Mutations in a minibinder against a DUF4019 domain protein

The binder covers a mixed surface on its target, a DUF4019 domain-containing protein from Verrucomicrobiaceae. Several helical phenylalanines, a loop methionine and a phenylalanine from a strand form a hydrophobic patch, with glutamines, serines and a few charged residues around it. The binder is a helical protein of 86 residues that meets this surface mostly through its fourth helix.

Target sequence: MKYLHITLAAVSSLALTQCEKASNAAAGKADMSFAKNAFESLAKGDSTVKEKIDWDTLNSMGQNVGAAYVQLPSETEKVNFQNAFVTQFSSSFRESGGSPDKFENWRVSYHDDLKTEVAADSGGGTVTITVTERDGKERVSGLGFIR

Starting binder: QKRDNIKSVRSAVQEVYDTWDLTPKLKELFEEILAVFDELINSDDPSDPDLAAQIIDLFEQIIAEADFPLDFPVRMFLGLFKHVQN

A model of the two together, with the target as the first chain:
């Protein structure tokens, strides 16, 4: 009886662990595709990317953009901020000589239950994109550029 | 509120200064802009137009000195700073 329960629990734990690893790997890969697509949309100034961003928690280039965003006094100013951010991202990226096509080695650099960090390299710099979930949907909550 | 947003931009600039391998010229420019940020943050008027203009000018000098990938985040900081000031 005791050995039967222990053996069954051990087998069940191993099966659950393998399912969790497979699910986490699939989730990380989906988050990498989401991050890459969101980055490309930002680089192009595609305004539909606004719907993929978690504006309340966004950290961009080390700055707490979310704190600035939530303090805006009206929905109109919030929408204007979102539009300005997307436009500034794409113009800054293009004016600096950046191109999404120049980014290589796309990878999941970190993954846990709360977030996935995705990275890619170009010209000695690394872009990082943090993907979190809000209301069951993937969102960008971090944008970084490190050396 | 505005002061807090300016502090947030300064924090991002400080992070680049601390973590990137900057040329001596860029290091001097970053040190200058951080000092002007401190003057603005500590001033009675966080909308001081003369200090804001100095920050914008220093951002533009950094952008002129930098190449990709560094000037991309600095252009982002400049854009957001201008927005916070308006």
């Amino acid at each position: 009886m005791k050995y039967l329960h222990i053996t069954l629990a051990a087998v069940s734990s191993l099966a659950l662990t393998q399912c969790e690893k497979a699910s986490n790997a699939a989730a990380g890969k989906a988050d990498m595709s989401f991050a890459k697509n969101a980055f490309e949309s930002l680089a192009k100034g595609d305004s539909t990317v606004k719907e993929k961003i978690d504006w309340d928690t966004l950290n961009s280039m080390g700055q707490n953009v979310g704190a600035a965003y939530v303090q805006l006094p009206s929905e109109t100013e919030k929408v204007n901020f979102q539009n300005a951010f997307v436009t500034q991202f794409s113009s800054s990226f293009r004016e600096s000589g950046g191109s999404p096509d120049k980014f290589e080695n796309w990878r999941v650099s970190y993954h846990d239950d709360l977030k996935t960090e995705v990275a890619a390299d170009s010209g000695g710099g690394t872009v990082t994109i943090t993907v979190t979930e809000r209301d069951g949907k993937e969102r960008v909550s971090g944008l970084g550029f490190i050396r | 509120q505005k002061r807090d947003n300016i502090k947030s931009v300064r924090s991002a600039v400080q992070e680049v200064y601390d973590t990137w391998d900057l040329t001596p010229k860029l290091k001097e420019l970053f040190e200058e802009i951080l000092a002007v940020f401190d003057e603005l943050i500590n001033s009675d008027d966080p909308s001081d137009p003369d200090l804001a203009a100095q920050i914008i000018d220093l951002f533009e000098q950094i952008i002129a000195e930098a190449d990709f990938p560094l000037d991309f985040p600095v252009r982002m900081f400049l854009g957001l700073f201008k927005h916070v000031q308006n």

All structures and effects on binding here are computed rather than measured, so they may be mistaken. Mutations are always in the binder, and each variant is compared with the parent, meaning the best design up to that point.

Pro69Gly/Phe72Met changes two residues early in helix 4. Pro69 rests against target Gly125 and Phe145, while Phe72 sits among target Met61, Phe89, Ser92, Phe93 and Phe145. The pair is predicted to be deleterious. No reliable binding mode emerges, and either a looser backbone or the missing aromatic ring could be responsible.

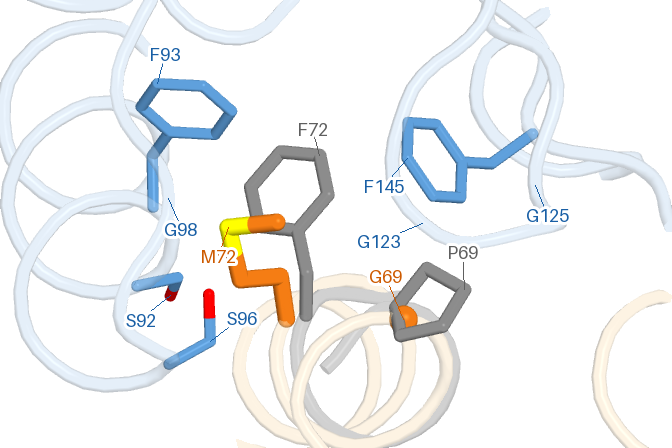
Pro69Gly/Phe72Met laid onto the parent's pose, with old side chains in gray, new ones in orange, and target residues including Phe93, Gly125 and Phe145 in blue. Only one of the repeated predictions is pictured each time, with dashes for its possible hydrogen bonds; the description keeps to bonds found in a majority of the models.

His83Lys, farther along helix 4, replaces a histidine that lies against target Phe81. Predicted affinity is much higher, and this variant becomes the parent. The lysine only grazes target Ala84, while binder Pro73 and Arg75 pick up contacts with target Phe145 and Ser96, respectively. These small shifts do not readily explain so large a gain.

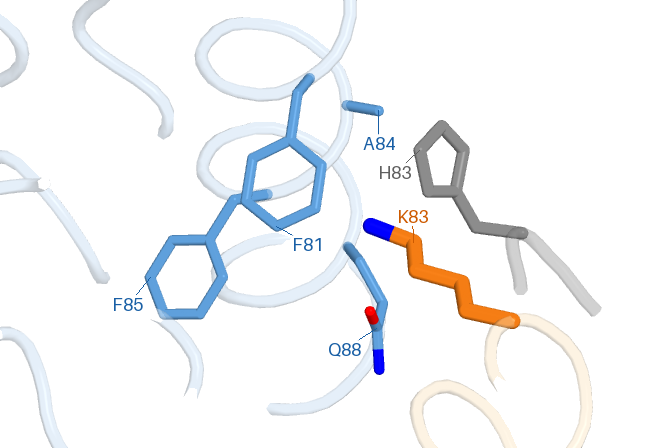
His83Lys beside target Phe81, Ala84, Phe85 and Gln88.

Trp20Asp alters a binder loop where the tryptophan covers target Phe145, Ile146 and Arg147. The mutation is predicted to destabilize the complex. Aspartate forms a salt bridge with Arg147 but leaves both hydrophobic residues behind, which suggests that an ion pair here cannot repay the loss of the broad indole surface.

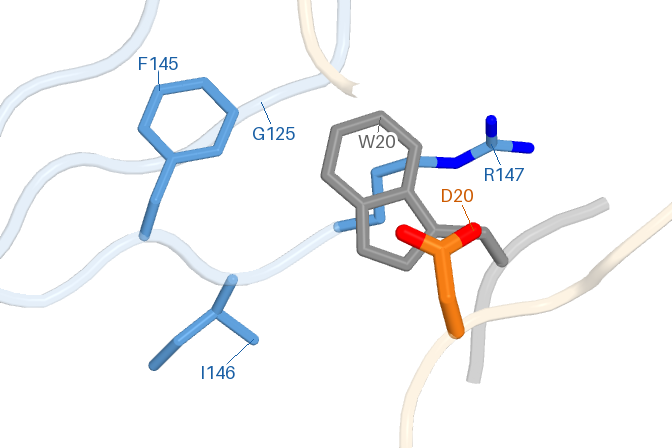
Trp20Asp with target Phe145, Ile146 and Arg147.

Arg75Lys exchanges one basic residue for another in helix 4. The arginine runs along target Ser92, Glu95 and Ser96 and makes a salt bridge with Glu95. The swap is predicted to be severely damaging, and the variant cannot be placed on the target with confidence. Positive charge alone is apparently insufficient, perhaps because lysine lacks the reach and hydrogen-bonding geometry of the flat guanidinium group.

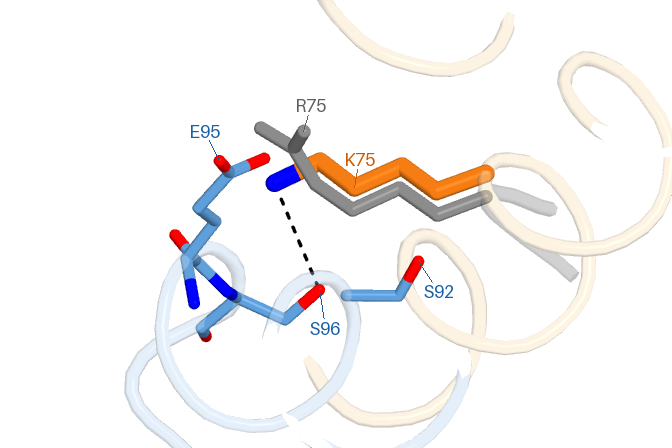
Arg75Lys with target Ser92, Glu95 and Ser96.

Phe72Tyr/Arg75Ser changes both the ring in the target's hydrophobic patch and the partner of target Glu95. Predicted affinity is far lower, with no dependable structure to inspect. Burying a hydroxyl and removing a salt bridge are both plausible costs, but this variant cannot separate them.

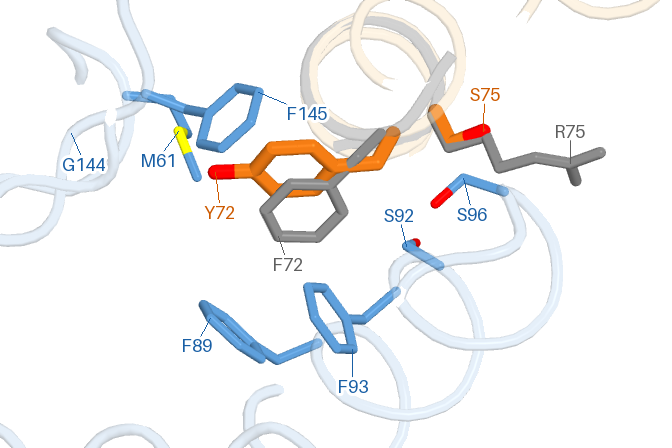
Phe72Tyr/Arg75Ser overlaid on the parent's pose, near target Met61, Phe89, Ser92, Phe93 and Phe145.

Phe72Tyr/Phe77Leu pairs the same tyrosine with a change at binder Phe77, a helix 4 residue that touches target Met61. This combination is predicted to be strongly deleterious, and its binding mode is uncertain. Binder Arg75 is intact this time, so the tyrosine is a reasonable suspect, although poorer packing around Met61 by the leucine could also contribute.

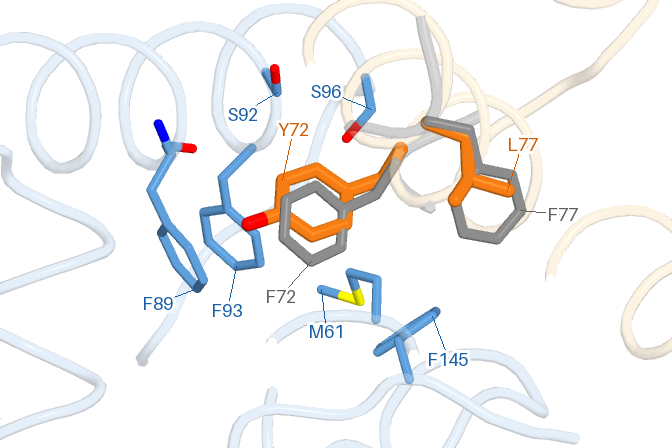
Phe72Tyr/Phe77Leu laid onto the parent's pose, with target Met61, Phe89, Phe93 and Phe145.

Phe68Thr sits at the start of helix 4, where the phenylalanine reaches target Phe93, Ser96, Gly97, Gly98, Phe103, Ser122 and Phe145. It is predicted to destabilize the complex greatly. Threonine just brushes Ser96, and binder Trp20 loses its contact with target Ile146. Lost packing may be only part of the cost, since a beta-branched residue could also constrain the backbone unfavorably at this junction.

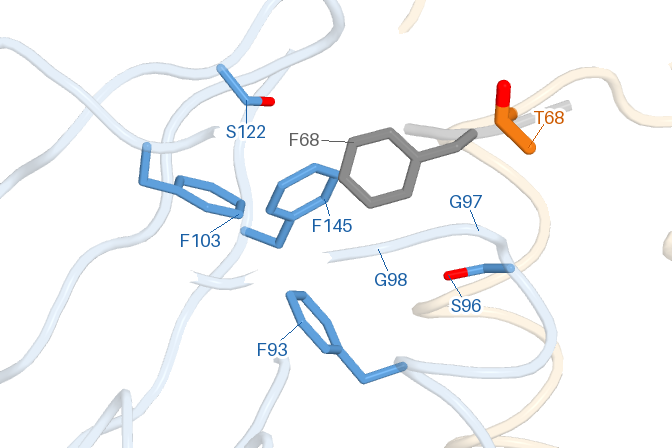
Phe68Thr with target Phe93, Ser96, Phe103, Ser122 and Phe145.

Val9Thr, in helix 1, replaces a valine that leans on target Gln63 and hydrogen bonds to it through the backbone. The change is predicted to be advantageous and joins His83Lys in the parent. Thr9 hydrogen bonds to Gln63, binder Ser8 moves its hydrogen bond to the backbone of target Asn64, and binder Ala12 meets target Gly62. A hydroxyl on a side chain of valine's size probably suits this polar loop.

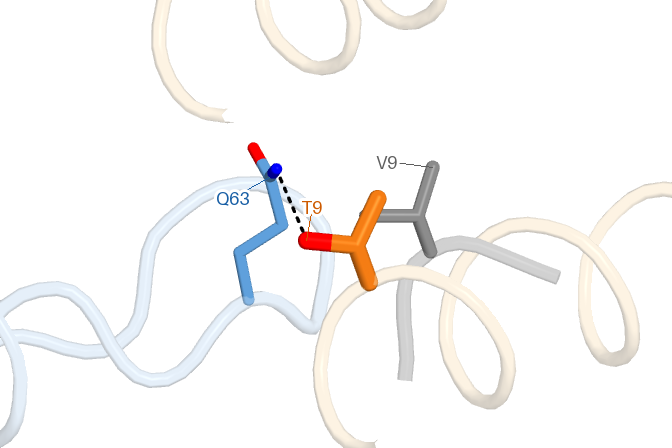
Val9Thr next to target Gln63.

Asp71Thr changes a helix 4 residue in contact with target Ser96. It is predicted to be neutral, so the parent keeps its aspartate. Threonine hydrogen bonds to Ser96, as does the backbone of binder Phe72. Such bonds may do little more than replace ones made with water.

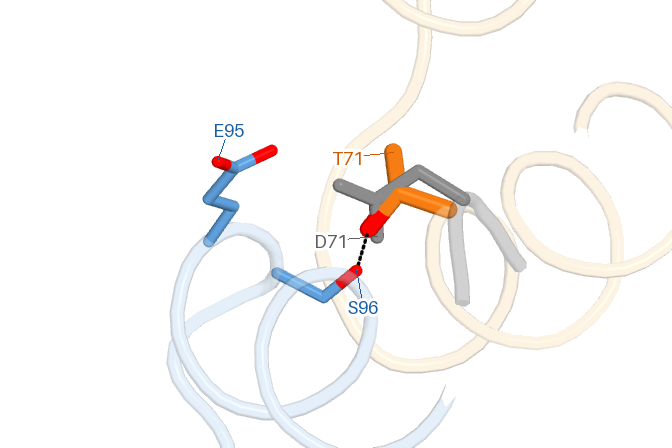
Asp71Thr beside target Glu95 and Ser96.

Met76Leu lies in the middle of helix 4, where methionine nestles among target Met61, Phe85, Gln88, Phe89 and Ser92. Here predicted affinity is much lower. Leucine keeps the other neighbors but no longer reaches Phe85. The site seems to need a long, flexible chain, which a shorter, branched one cannot mimic despite being hydrophobic.

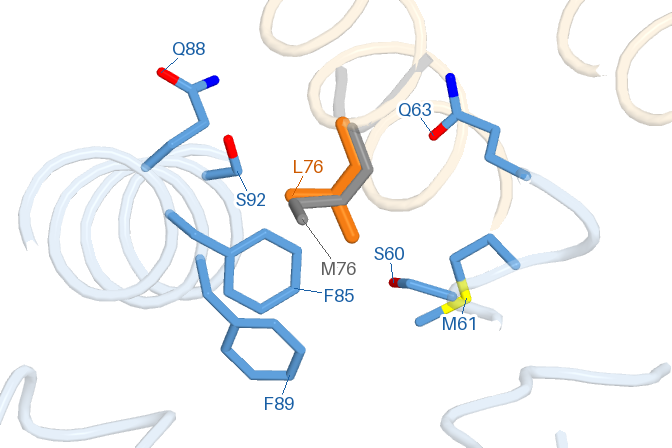
Met76Leu among target Met61, Phe85, Gln88, Phe89 and Ser92.

Arg75Asp reverses the charge of a residue that, in this parent, touches target Ser92, pairs with Glu95 and has a backbone hydrogen bond with Gln88. The reversal is predicted to be highly damaging and yields no trustworthy complex. A short acid cannot keep the salt bridge and may also repel Glu95.

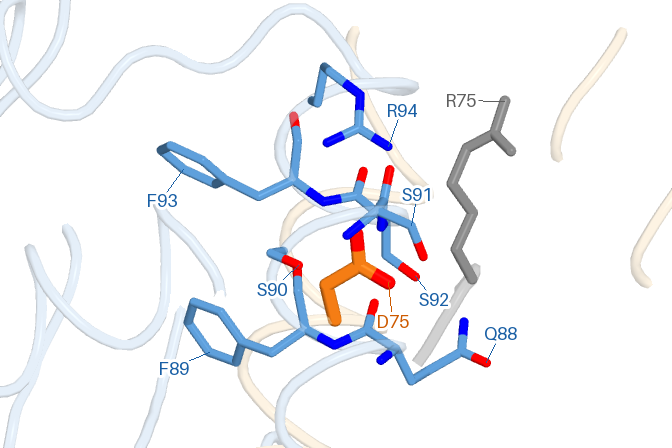
Arg75Asp superimposed on the parent's pose, alongside target Gln88 through Arg94.

Phe72Val puts a small aliphatic group in place of the ring that contacts target Met61, Phe89, Ser92, Phe93 and Phe145. It is predicted to be deleterious. Valine still meets Phe93 and Phe145 and gains a backbone hydrogen bond with target Ser96, but falls short of the others. The likely problem is an underfilled pocket.

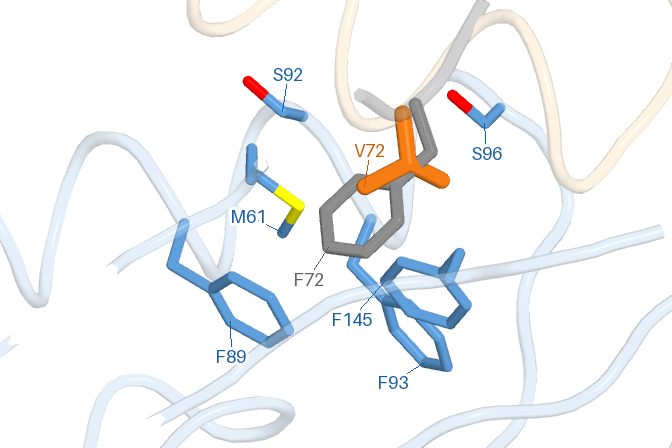
Phe72Val with target Met61, Phe89, Ser92, Phe93, Ser96 and Phe145.

Gly79Ser/Leu80His changes adjacent helix 4 residues. The glycine hardly reaches target Gln88, and the leucine lies against target Gln63 and Phe81. Together the mutations are predicted to destabilize the complex. Ser79 hydrogen bonds to Gln88, but binder Arg75 loses its own bond to that residue, and His80 keeps Gln63 while giving up Phe81. Trading hydrophobic contact for polar contact may be the cost, though neither mutation is tested alone.

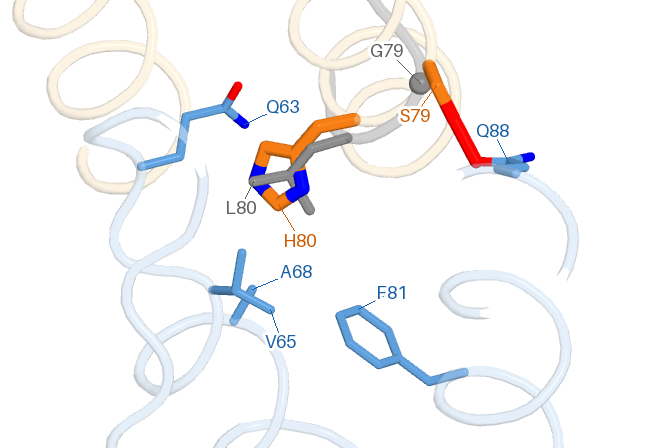
Gly79Ser/Leu80His near target Gln63, Val65, Phe81 and Gln88.

Phe72Tyr/Arg75Tyr places tyrosines both in the target's phenylalanine cluster and opposite target Glu95. Predicted affinity is far lower than the parent's, and the binder's placement is unresolved. As with the serine pairing, a buried hydroxyl, a missing salt bridge or both could account for it.

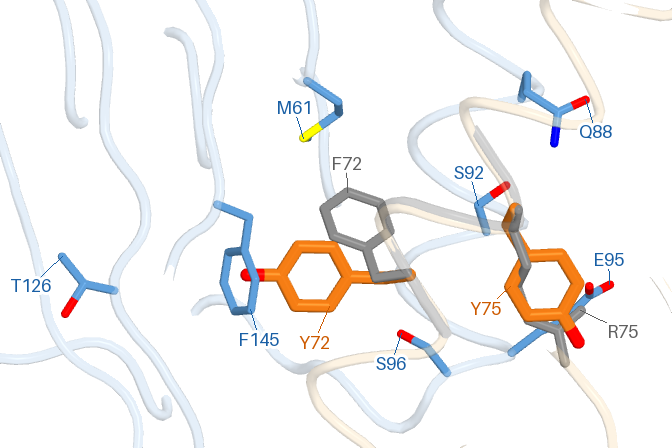
Phe72Tyr/Arg75Tyr laid onto the parent's pose, with target Met61, Gln88, Ser92, Glu95 and Phe145.

Phe68Leu replaces a ring that now touches target Ser96, Gly98 and Phe145, a smaller footprint than before Val9Thr. The mutation is predicted to be damaging. Leucine retains only Ser96, so it plausibly gives up the ring's contacts while offering the backbone no new freedom in return.

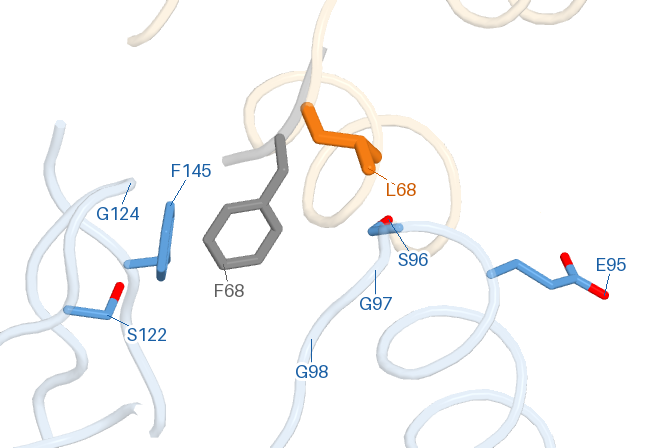
Phe68Leu with target Ser96, Gly98 and Phe145.

Gln1Ser/Phe68Gly shortens the binder's N-terminal residue, which skims target Gln71, and removes the ring lying against target Ser96, Gly98 and Phe145. This variant is predicted to be strongly beneficial, and both mutations enter the parent. Ser1 makes a backbone hydrogen bond with Gln71, Gly68 has only a glancing contact with Ser96, and neighboring binder Asp67 gains a salt bridge with target Arg147. Glycine may permit a turn that threonine and leucine do not, bringing Asp67 into position, but the gain cannot be assigned to either mutation alone.

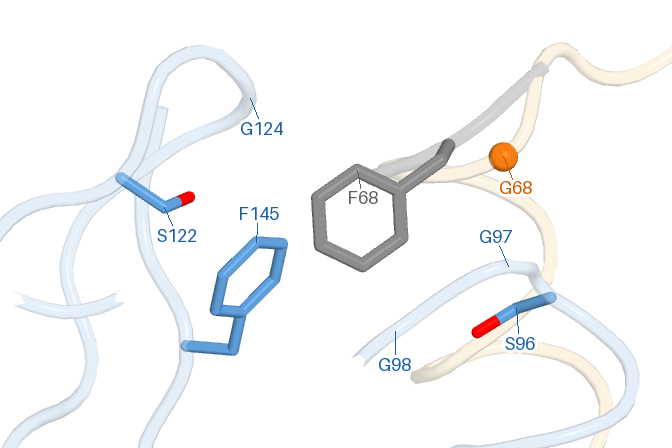
Phe68Gly with target Ser96, Gly98, Gly124 and Phe145.

Arg75Leu puts a hydrophobic side chain where arginine contacts target Ser92 and pairs with Glu95. It is predicted to destabilize the complex severely. Leucine preserves the Ser92 contact and the backbone hydrogen bond with target Gln88 but loses Glu95, and binder Leu80 slips off target Val65. Taken with the lysine and aspartate results, this points to a specific interaction between arginine and Glu95.

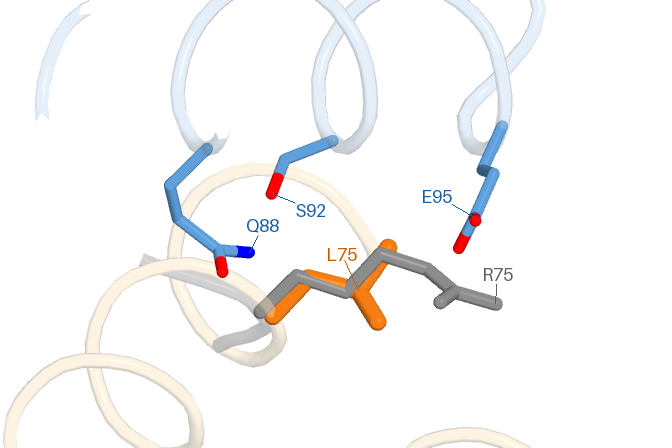
Arg75Leu beside target Gln88, Ser92 and Glu95.

The best design overall is Gln1Ser/Val9Thr/Phe68Gly/His83Lys, with a confidently modelled interface and much higher predicted affinity than the starting binder.

Final binder: SKRDNIKSTRSAVQEVYDTWDLTPKLKELFEEILAVFDELINSDDPSDPDLAAQIIDLFEQIIAEADGPLDFPVRMFLGLFKKVQN

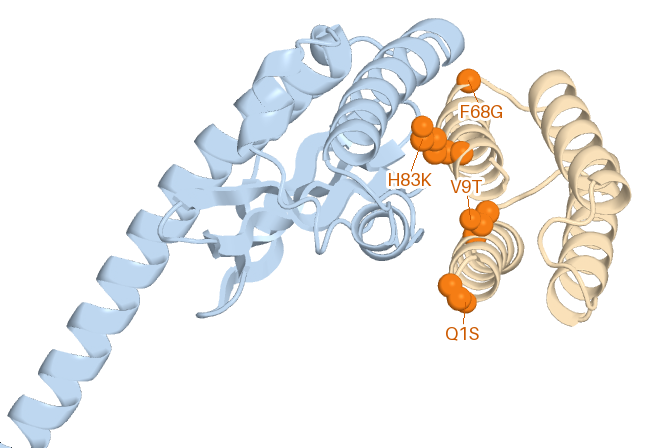
The whole final complex, with the target in pale blue, the binder in pale orange and the side chains that differ from the start as orange spheres.

For this target, the predictions favor an interface built on binder Phe72, Arg75 and Met76. That means a phenylalanine filling the target's aromatic cluster, an arginine paired with target Glu95, and a methionine long enough to reach target Phe85. Binder Trp20 adds a broad aromatic contact over target Phe145 and Ile146. Binder Pro69, Phe77, Gly79 and Leu80 also look worth keeping, though they are changed only in double mutants.

Around that core, the predictions favor threonine at binder position 9 facing target Gln63, and lysine at 83, which ends up against target Phe81. They also favor serine at 1 together with glycine at 68, while position 71 accepts aspartate or threonine. They argue against replacing Arg75 even with lysine, and against leucine at 76, valine at 72, threonine or leucine at 68, and probably tyrosine at 72. In these models, a new hydrogen bond or salt bridge is not by itself a reason to give up good hydrophobic packing.